User: How can an antibody grip a site where a glycine-rich loop offers mostly backbone, beside a helix bearing both positive and negative charges? The target is a bacterial SPOR domain-containing protein: MPDAVKSRYVIQLERPGERVDMEFVRALLGGTGVELDAEYGPVPVNPGLGRFVVRGFASPEARALAERIPGIKFFADARQQPVD

The starting Fv, numbered sequentially along each chain, is: VH: QVQLTESGPGLVAPSQSLSITCTVSGFSLSSYEIHWVRQPPGKGLEWLVVIFMDGSGVYNSALKSRLSISKDNSKSQVFLKMNSLQTDDTAMYYCARRQPVFYWGQGTTLTVSS VL: DIELTQSPATLSVTPGDSVSLSCRASQSVSDELHWYQQKSHESPRLLIKYAKTLESGIPSRFSGSGSGTDFTLSINSVETEDFGMYFCQQDLKFPFTFGGGTKLEIK

The predicted pose of the binder on its target:
Amino acid sequence: MPDAVKSRYVIQLERPGERVDMEFVRALLGGTGVELDAEYGPVPVNPGLGRFVVRGFASPEARALAERIPGIKFFADARQQPVD
Amino acid sequence: QVQLTESGPGLVAPSQSLSITCTVSGFSLSSYEIHWVRQPPGKGLEWLVVIFMDGSGVYNSALKSRLSISKDNSKSQVFLKMNSLQTDDTAMYYCARRQPVFYWGQGTTLTVSS
Amino acid sequence: DIELTQSPATLSVTPGDSVSLSCRASQSVSDELHWYQQKSHESPRLLIKYAKTLESGIPSRFSGSGSGTDFTLSINSVETEDFGMYFCQQDLKFPFTFGGGTKLEIK
């Protein structure tokens, strides 16, 4: 079987009380198969709620595994522009 | 100071079950995932399992039928159980904290021999 | 599973030589590739994270390069304390996997 098609996503994290930097995001998504865009984010969307976005590529299988993590949501890559 | 210390039975007979404990200090198990990795003598490293902050786990599929992982956050302990031991399960067993890369314990040796 | 193949299996060198160790992944791991040193009877020691980033406290003679499937650990002017085993490890996708190792030994 060929590899599953990977799609591009904006990935929202909502982790109240956590210090969200790229190392935190890499640790959180490690093992899922999500390939992060290391040059993008994490971009604050609502820091008071611990809400940040990153971008990456994921197969359906990688997305399904990552979505088991509390606070993770995937959106089609609409190139969101978070407010700082 | 972050520390991980493995403890286990040392020597077990084939077909028996193993329980190894990882005792951690300097951090909370509610904030970090813990992995188990083993290394047979003179050989490479093999990843076994992770237990996440919420207590759920992901297992190496080659060993999944024989492994279980659990923890007690209040005791700062993670427990690895392995059933149906064979001589090729002889190895050094490590627990490690990951965020974002492994911070390793000292390891504990398991010998499976009749 | 993502297989990591390290080569060569053994490097015999004199202190002062410069060496390169190879790690090849069976499918892309992006930059999720880490390098460890392991001395006899010790736990692994992190050298390089994310293919290229030197871990704090590691001598600058160590460096990493590559992305995707082909990765290299380089040691410029090997010192006597550098002899031992070197492993690569990927953490892009479960199960996490390690290379079989390269032994760096004194000639």
């Amino acid at each position: 079987m060929p590899d599953a098609v990977k799609s591009r996503y904006v990935i929202q994290l909502e982790r109240p009380g956590e210090r969200v930097d790229m190392e935190f995001v890499r640790a959180l998504l490690g093992g899922t198969g999500v390939e992060l865009d290391a040059e993008y984010g994490p971009v604050p969307v609502n820091p008071g709620l611990g809400r940040f976005v990153v971008r990456g590529f994921a197969s359906p299988e990688a997305r399904a595994l990552a979505e088991r993590i509390p606070g993770i949501k995937f959106f089609a890559d609409a190139r969101q522009q978070p407010v700082d | 100071q972050v520390q991980l210390t493995e403890s286990g039975p040392g020597l077990v007979a084939p077909s028996q079950s193993l329980s190894i404990t990882c005792t951690v200090s300097g951090f909370s198990l509610s904030s970090y995932e813990i992995h188990w990795v083993r290394q047979p003598p003179g050989k490479g490293l093999e990843w076994l399992v992770v237990i996440f902050m919420d207590g759920s786990g992901v297992y190496n599929s080659a060993l999944k039928s024989r492994l279980s992982i659990s923890k007690d956050n209040s005791k700062s302990q993670v427990f690895l159980k392995m059933n149906s031991l064979q001589t090729d399960d002889t190895a050094m067993y490590y627990c490690a904290r990951r965020q974002p890369v492994f911070y390793w314990g000292q390891g504990t040796t398991l010998t499976v021999s009749s | 599973d993502i297989e990591l193949t390290q080569s060569p299996a053994t490097l015999s060198v004199t202190p002062g030589d410069s060496v390169s160790l190879s790690c090849r992944a069976s499918q892309s791991v992006s930059d999720e590739l880490h390098w460890y040193q392991q001395k006899s009877h010790e736990s692994p020691r992190l050298l390089i994270k994310y293919a290229k980033t030197l871990e704090s406290g590691i001598p600058s003679r160590f460096s990493g390069s590559g992305s995707g499937t082909d990765f290299t650990l380089s040691i410029n002017s090997v010192e006597t304390e550098d002899f031992g085993m070197y492993f690569c490890q990927q953490d892009l996708k479960f199960p996490f996997t390690f290379g079989g190792g390269t032994k760096l030994e004194i000639k």

Model: All structures and binding changes here are computed, not measured. Initially, VL D31 and E32 form salt bridges with target R26, and VL K49 with target E23. VL D91, L92 and F94 hydrogen-bond backbone to backbone with target G31, while VH R98 and P100 rest on target A27. Each variant is compared with its parent, the best design so far.

User: How does VH R98D/Q99Y compare with the parent?

Model: It probably underperforms. VH R98 bonds to target A27's backbone in the parent, while VH Q99 grazes target F24 and A27. The variant has no reliable pose, so its contacts cannot explain the result.

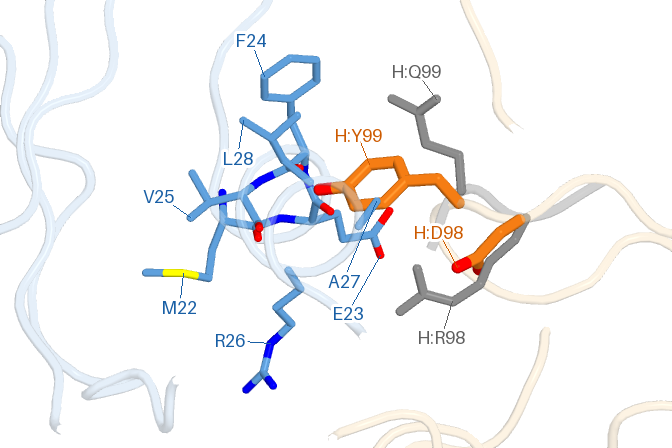
VH R98D/Q99Y overlaid on the parent's pose near target F24 and A27, with old side chains gray, new ones orange and target residues blue. In every panel, a dashed line is a polar contact in that particular model; a bond that most other predictions lack is treated as absent in the text.

User: Does VL L92Y/F96P strengthen binding?

Model: No, predicted binding weakens. Both original residues lie against the target's G30–G33 loop. Proline might distort CDR-L3, but the variant's placement is too uncertain to tell.

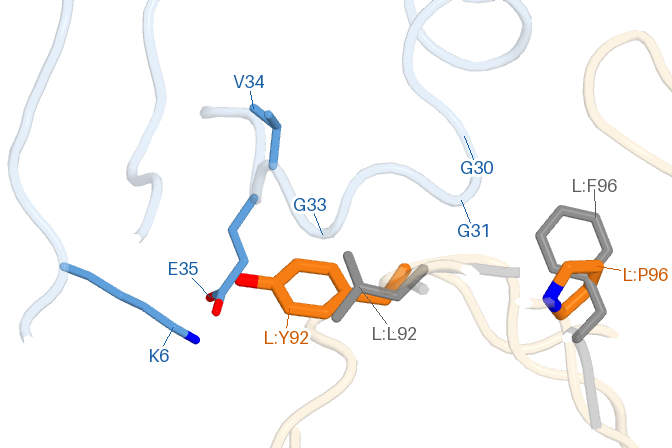
VL L92Y/F96P overlaid on the parent's pose near target G30, G31 and G33.

User: Does VH P100E/VL F96V bind more tightly or more loosely?

Model: More loosely, by prediction. VH P100 contacts target E23 and A27, and VL F96 covers target G30 and G31. Glutamate could repel E23 and valine offers less surface, though no dependable pose supports either explanation.

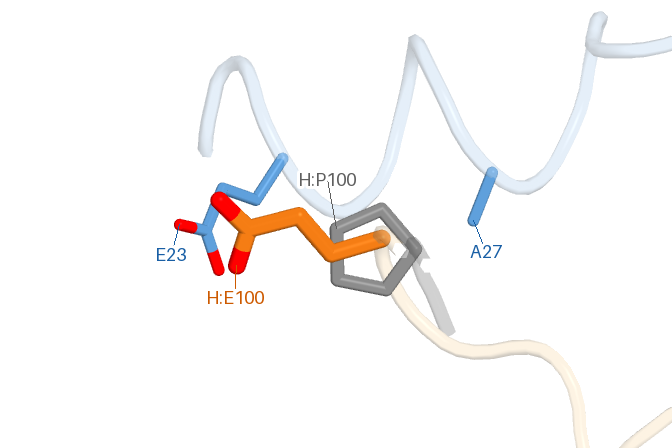
VH P100E overlaid on the parent's pose near target E23 and A27.

User: Is VH R98Y/VL Y50M favourable or unfavourable?

Model: Unfavourable in the model. It replaces the arginine bonding to target A27 and the ring resting on target R26. The new geometry is unresolved, so the starting design remains the parent.

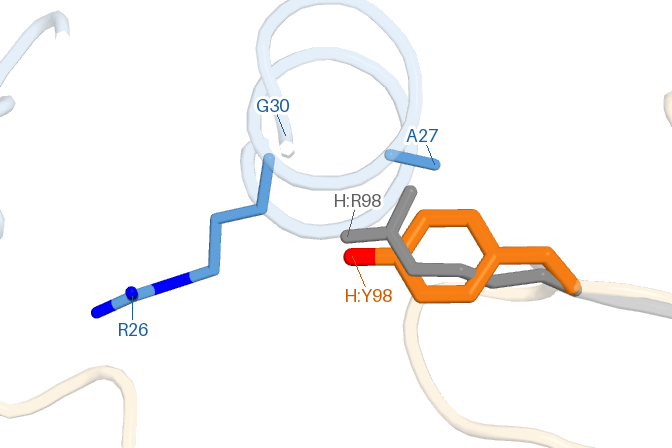
VH R98Y overlaid on the parent's pose near target R26, A27 and G30.

User: Evaluate VH S31W/S56T.

Model: It probably outperforms the parent, and replaces it. Neither serine has a steady contact. VH W31 lays its broad ring against target R15 and P70 and makes a backbone hydrogen bond to R15, while VH T56 bonds to target R68. VH Y32, M53 and D54 also engage target E18, I69 and R68, respectively. The wider footprint plausibly explains the gain.

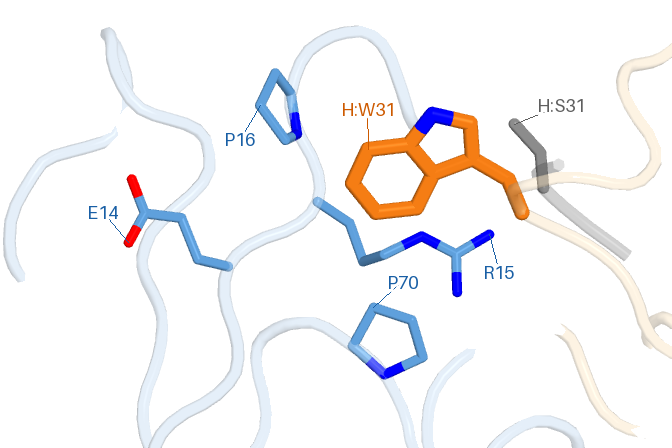
VH S31W near target R15 and P70, with the parent overlaid on the new pose.

User: Does VH T56W/VL F94Y improve binding?

Model: No, predicted binding matches the parent, which stays. VH W56 trades a hydrogen bond to target R68 for packing against it. VL Y94 preserves phenylalanine's backbone bond and packing at target G31, although VL L92 stops packing against target G33.

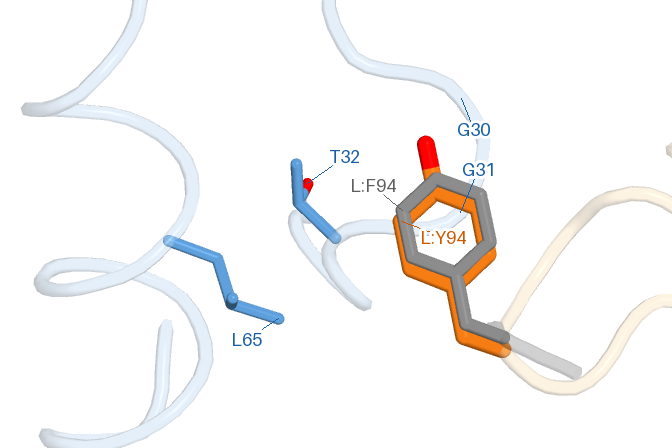
VL F94Y beside target G30, G31, T32 and L65.

User: Is binding tighter or looser with VH E33K/R98Q?

Model: Much tighter, by prediction, making this the new parent. VH E33 has no steady contact, whereas K33 bonds to the backbone of target A27 and L28. Carbonyls at a helix's end plausibly suit an amine better than a carboxylate. VH Q98 still touches A27 but lacks arginine's bonds to A27 and G30, and VH D54 loses its salt bridge to target R68. The mutations' separate contributions are unknown.

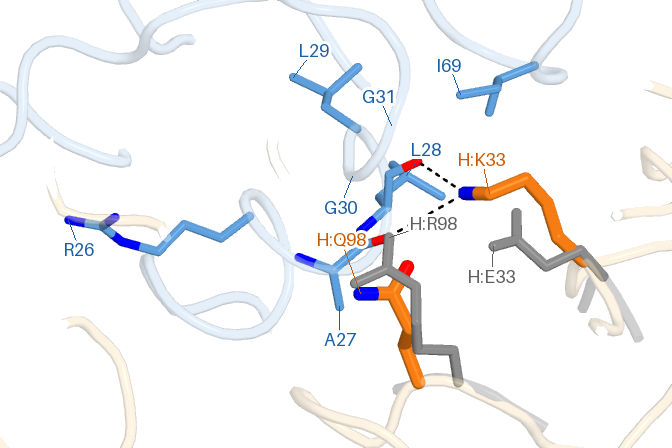
VH E33K/R98Q near target A27, L28 and G30.

User: State whether VL E32F/F94P is favourable.

Model: It looks strongly unfavourable in the model. VL F32 gives up the salt bridge to target R26 and merely brushes target V34. VL P94 still touches target G31 but loses the backbone bond, and proline has no amide hydrogen to donate. Either loss could matter.

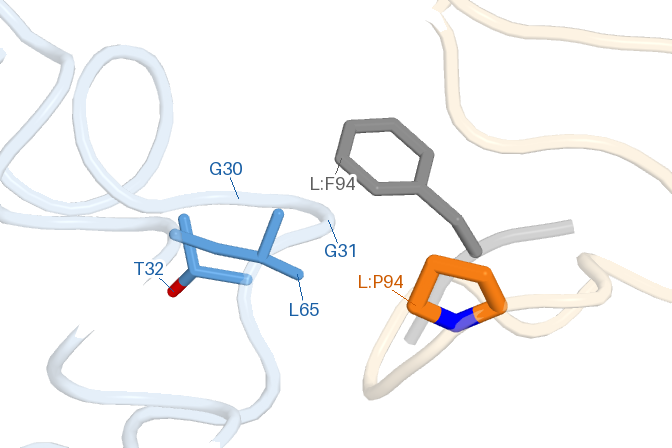
VL F94P beside target G30, G31, T32 and L65.

User: How does VH Q98L/VL D91T compare?

Model: It probably matches the parent and is not kept. VH L98 only grazes target A27, while VH Q99 moves against target A27 and L28. VL T91 retains the bond to target G31, which needs only backbone atoms. VL E32's salt bridge to target R26 disappears without an evident net cost.

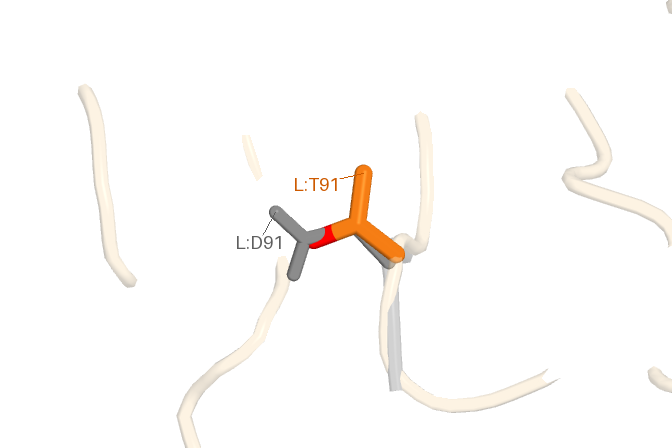
VL D91T, with no target residue close enough to draw.

User: Does VL L92T/F94L bring stronger binding?

Model: No, predicted binding weakens sharply. VL L92 bonds to the backbone of target G31, T32 and G33, but T92 has no steady contact. VL L94 still touches G31, yet both it and VL D91 lose their backbone bonds there. The two loops apparently come unpaired.

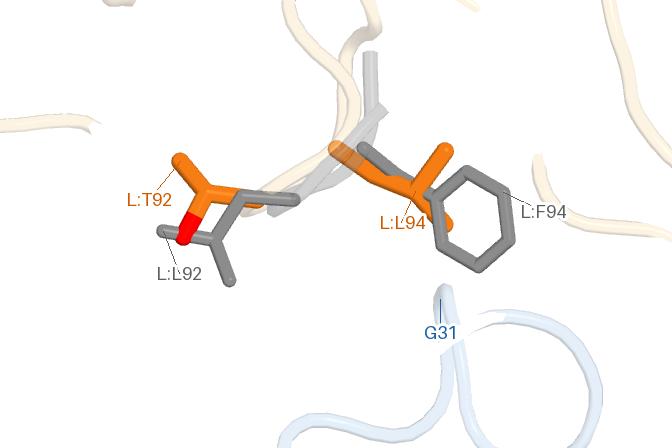
VL L92T/F94L near target G31, with the parent overlaid on the new pose.

User: Does VL L92Q/F96Y tighten or loosen binding?

Model: Neither; it is expected to bind about as well, so the parent stays. VL Q92 keeps only the backbone bond to target G33. VL Y96 preserves the ring's packing on target G30 and G31 and adds a bond to G30's backbone, perhaps compensating.

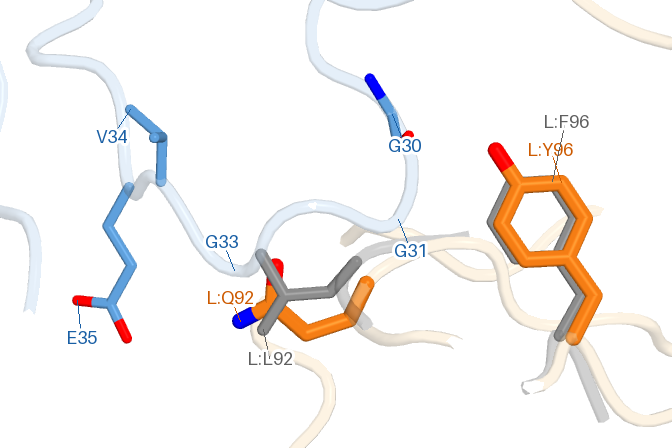
VL L92Q/F96Y near target G30, G31 and G33.

User: Is VH D54Y/VL F94I favourable or unfavourable?

Model: Strongly unfavourable, by prediction. VH D54 grazes target R68, while Y54 finds no steady partner. VL I94 keeps both the bond and the packing at target G31. However, VH F52, M53 and Q98 lose packing on target R68, P70 and A27, respectively, suggesting a poorer overall fit.

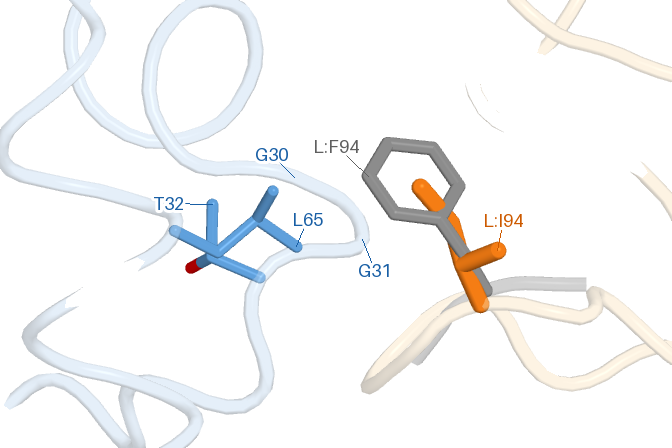
VL F94I beside target G30, G31, T32 and L65.

User: Evaluate VH M53L/Q98K.

Model: It probably falls far below the parent. VH M53 spans target I69 and P70, whereas L53 reaches only P70. VH K98 scarcely meets target A27, and VH F52 leaves target L65. A second lysine near VH K33 might be repulsive, but these modest contact changes do not fully explain the drop.

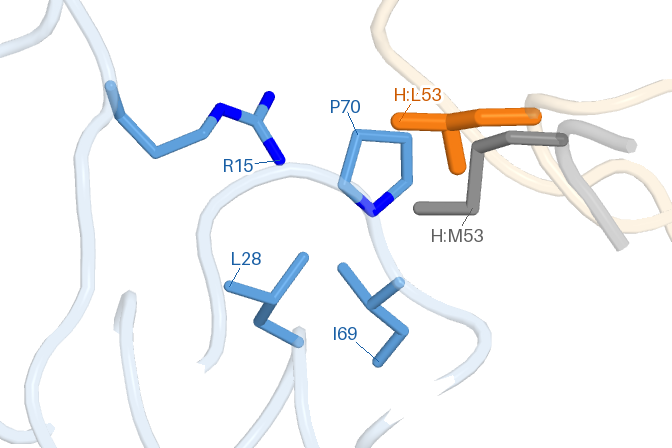
VH M53L near target L28, I69 and P70.

User: Does VH Q98D/VL F94L strengthen binding?

Model: No, predicted binding is far weaker. VH D98 only skims target A27 and G30, whose carbonyls may disfavour an acid. VL L94 keeps its contacts with target G31, while VH W31 loses its bond to target R15. Every aliphatic replacement of VL F94 accompanies a large drop, suggesting that a flat ring suits this glycine, though none is tested alone.

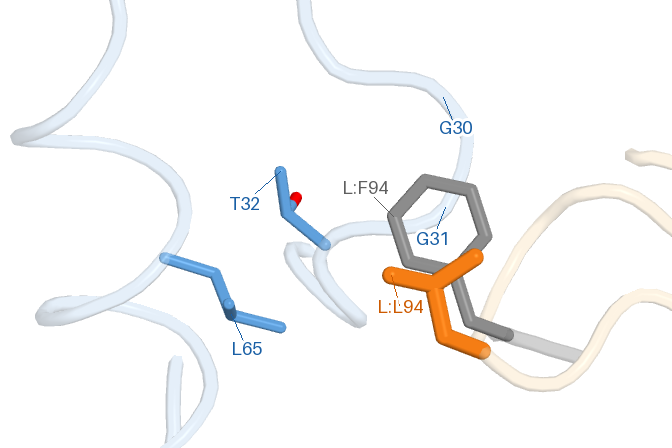
VL F94L beside target G30, G31, T32 and L65.

User: Does VH M53E/Q99Y bind more tightly or more loosely?

Model: More tightly, by prediction, and it becomes the parent. VH Q99 has no steady contact, but Y99 spreads across target E23, F24 and A27. VH E53 keeps contact with target P70 and leaves I69, which VH K33 now touches. VH Q98 exchanges packing for bonds to the backbone of target A27 and G30. Y99 also appears in the weaker R98D/Q99Y variant, so its value may depend on its neighbours.

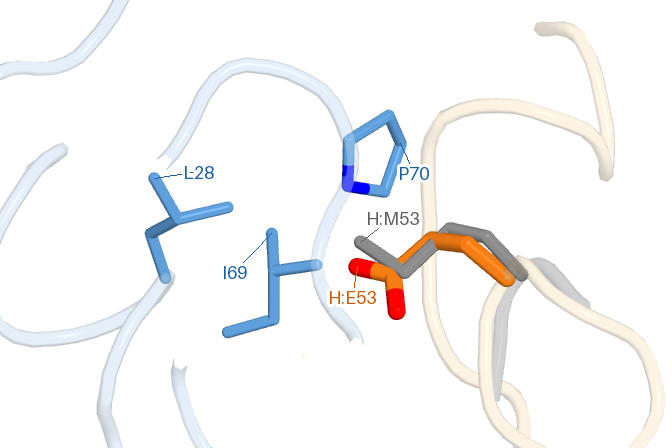
VH M53E near target L28, I69 and P70.

User: Which design is best overall?

Model: The one carrying VH S31W/E33K/M53E/S56T/R98Q/Q99Y with VL unchanged. It has a confidently modelled interface and is predicted to bind far better than the start: VH: QVQLTESGPGLVAPSQSLSITCTVSGFSLSWYKIHWVRQPPGKGLEWLVVIFEDGTGVYNSALKSRLSISKDNSKSQVFLKMNSLQTDDTAMYYCARQYPVFYWGQGTTLTVSS VL: DIELTQSPATLSVTPGDSVSLSCRASQSVSDELHWYQQKSHESPRLLIKYAKTLESGIPSRFSGSGSGTDFTLSINSVETEDFGMYFCQQDLKFPFTFGGGTKLEIK

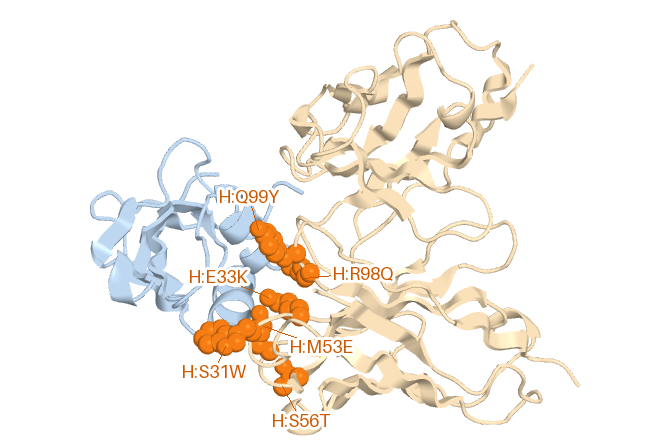
The final complex, with the target pale blue, the binder pale orange and mutated side chains as orange spheres.

User: What does this target want from a binder?

Model: The predictions favour backbone pairing between VL 91, 92 and 94 and target G31–G33, with aromatic rings at VL 94 and 96 covering the glycines. They favour hydrogen-bond donors, VH K33 and Q98, at the helix's end, and large rings at VH 31 against target R15 and P70 and at VH 99 against target F24.

Around these, the best model pairs VL D31 and E32 with target R26, VL K49 with target E23, and VH D54 and T56 with target R68, while VH F52 rests on target L65 and R68. Because mutations come in pairs, the cautions are inferences: avoid proline in CDR-L3, aliphatic residues at VL 94, charge at VH 98, and changes that separate the paired backbones.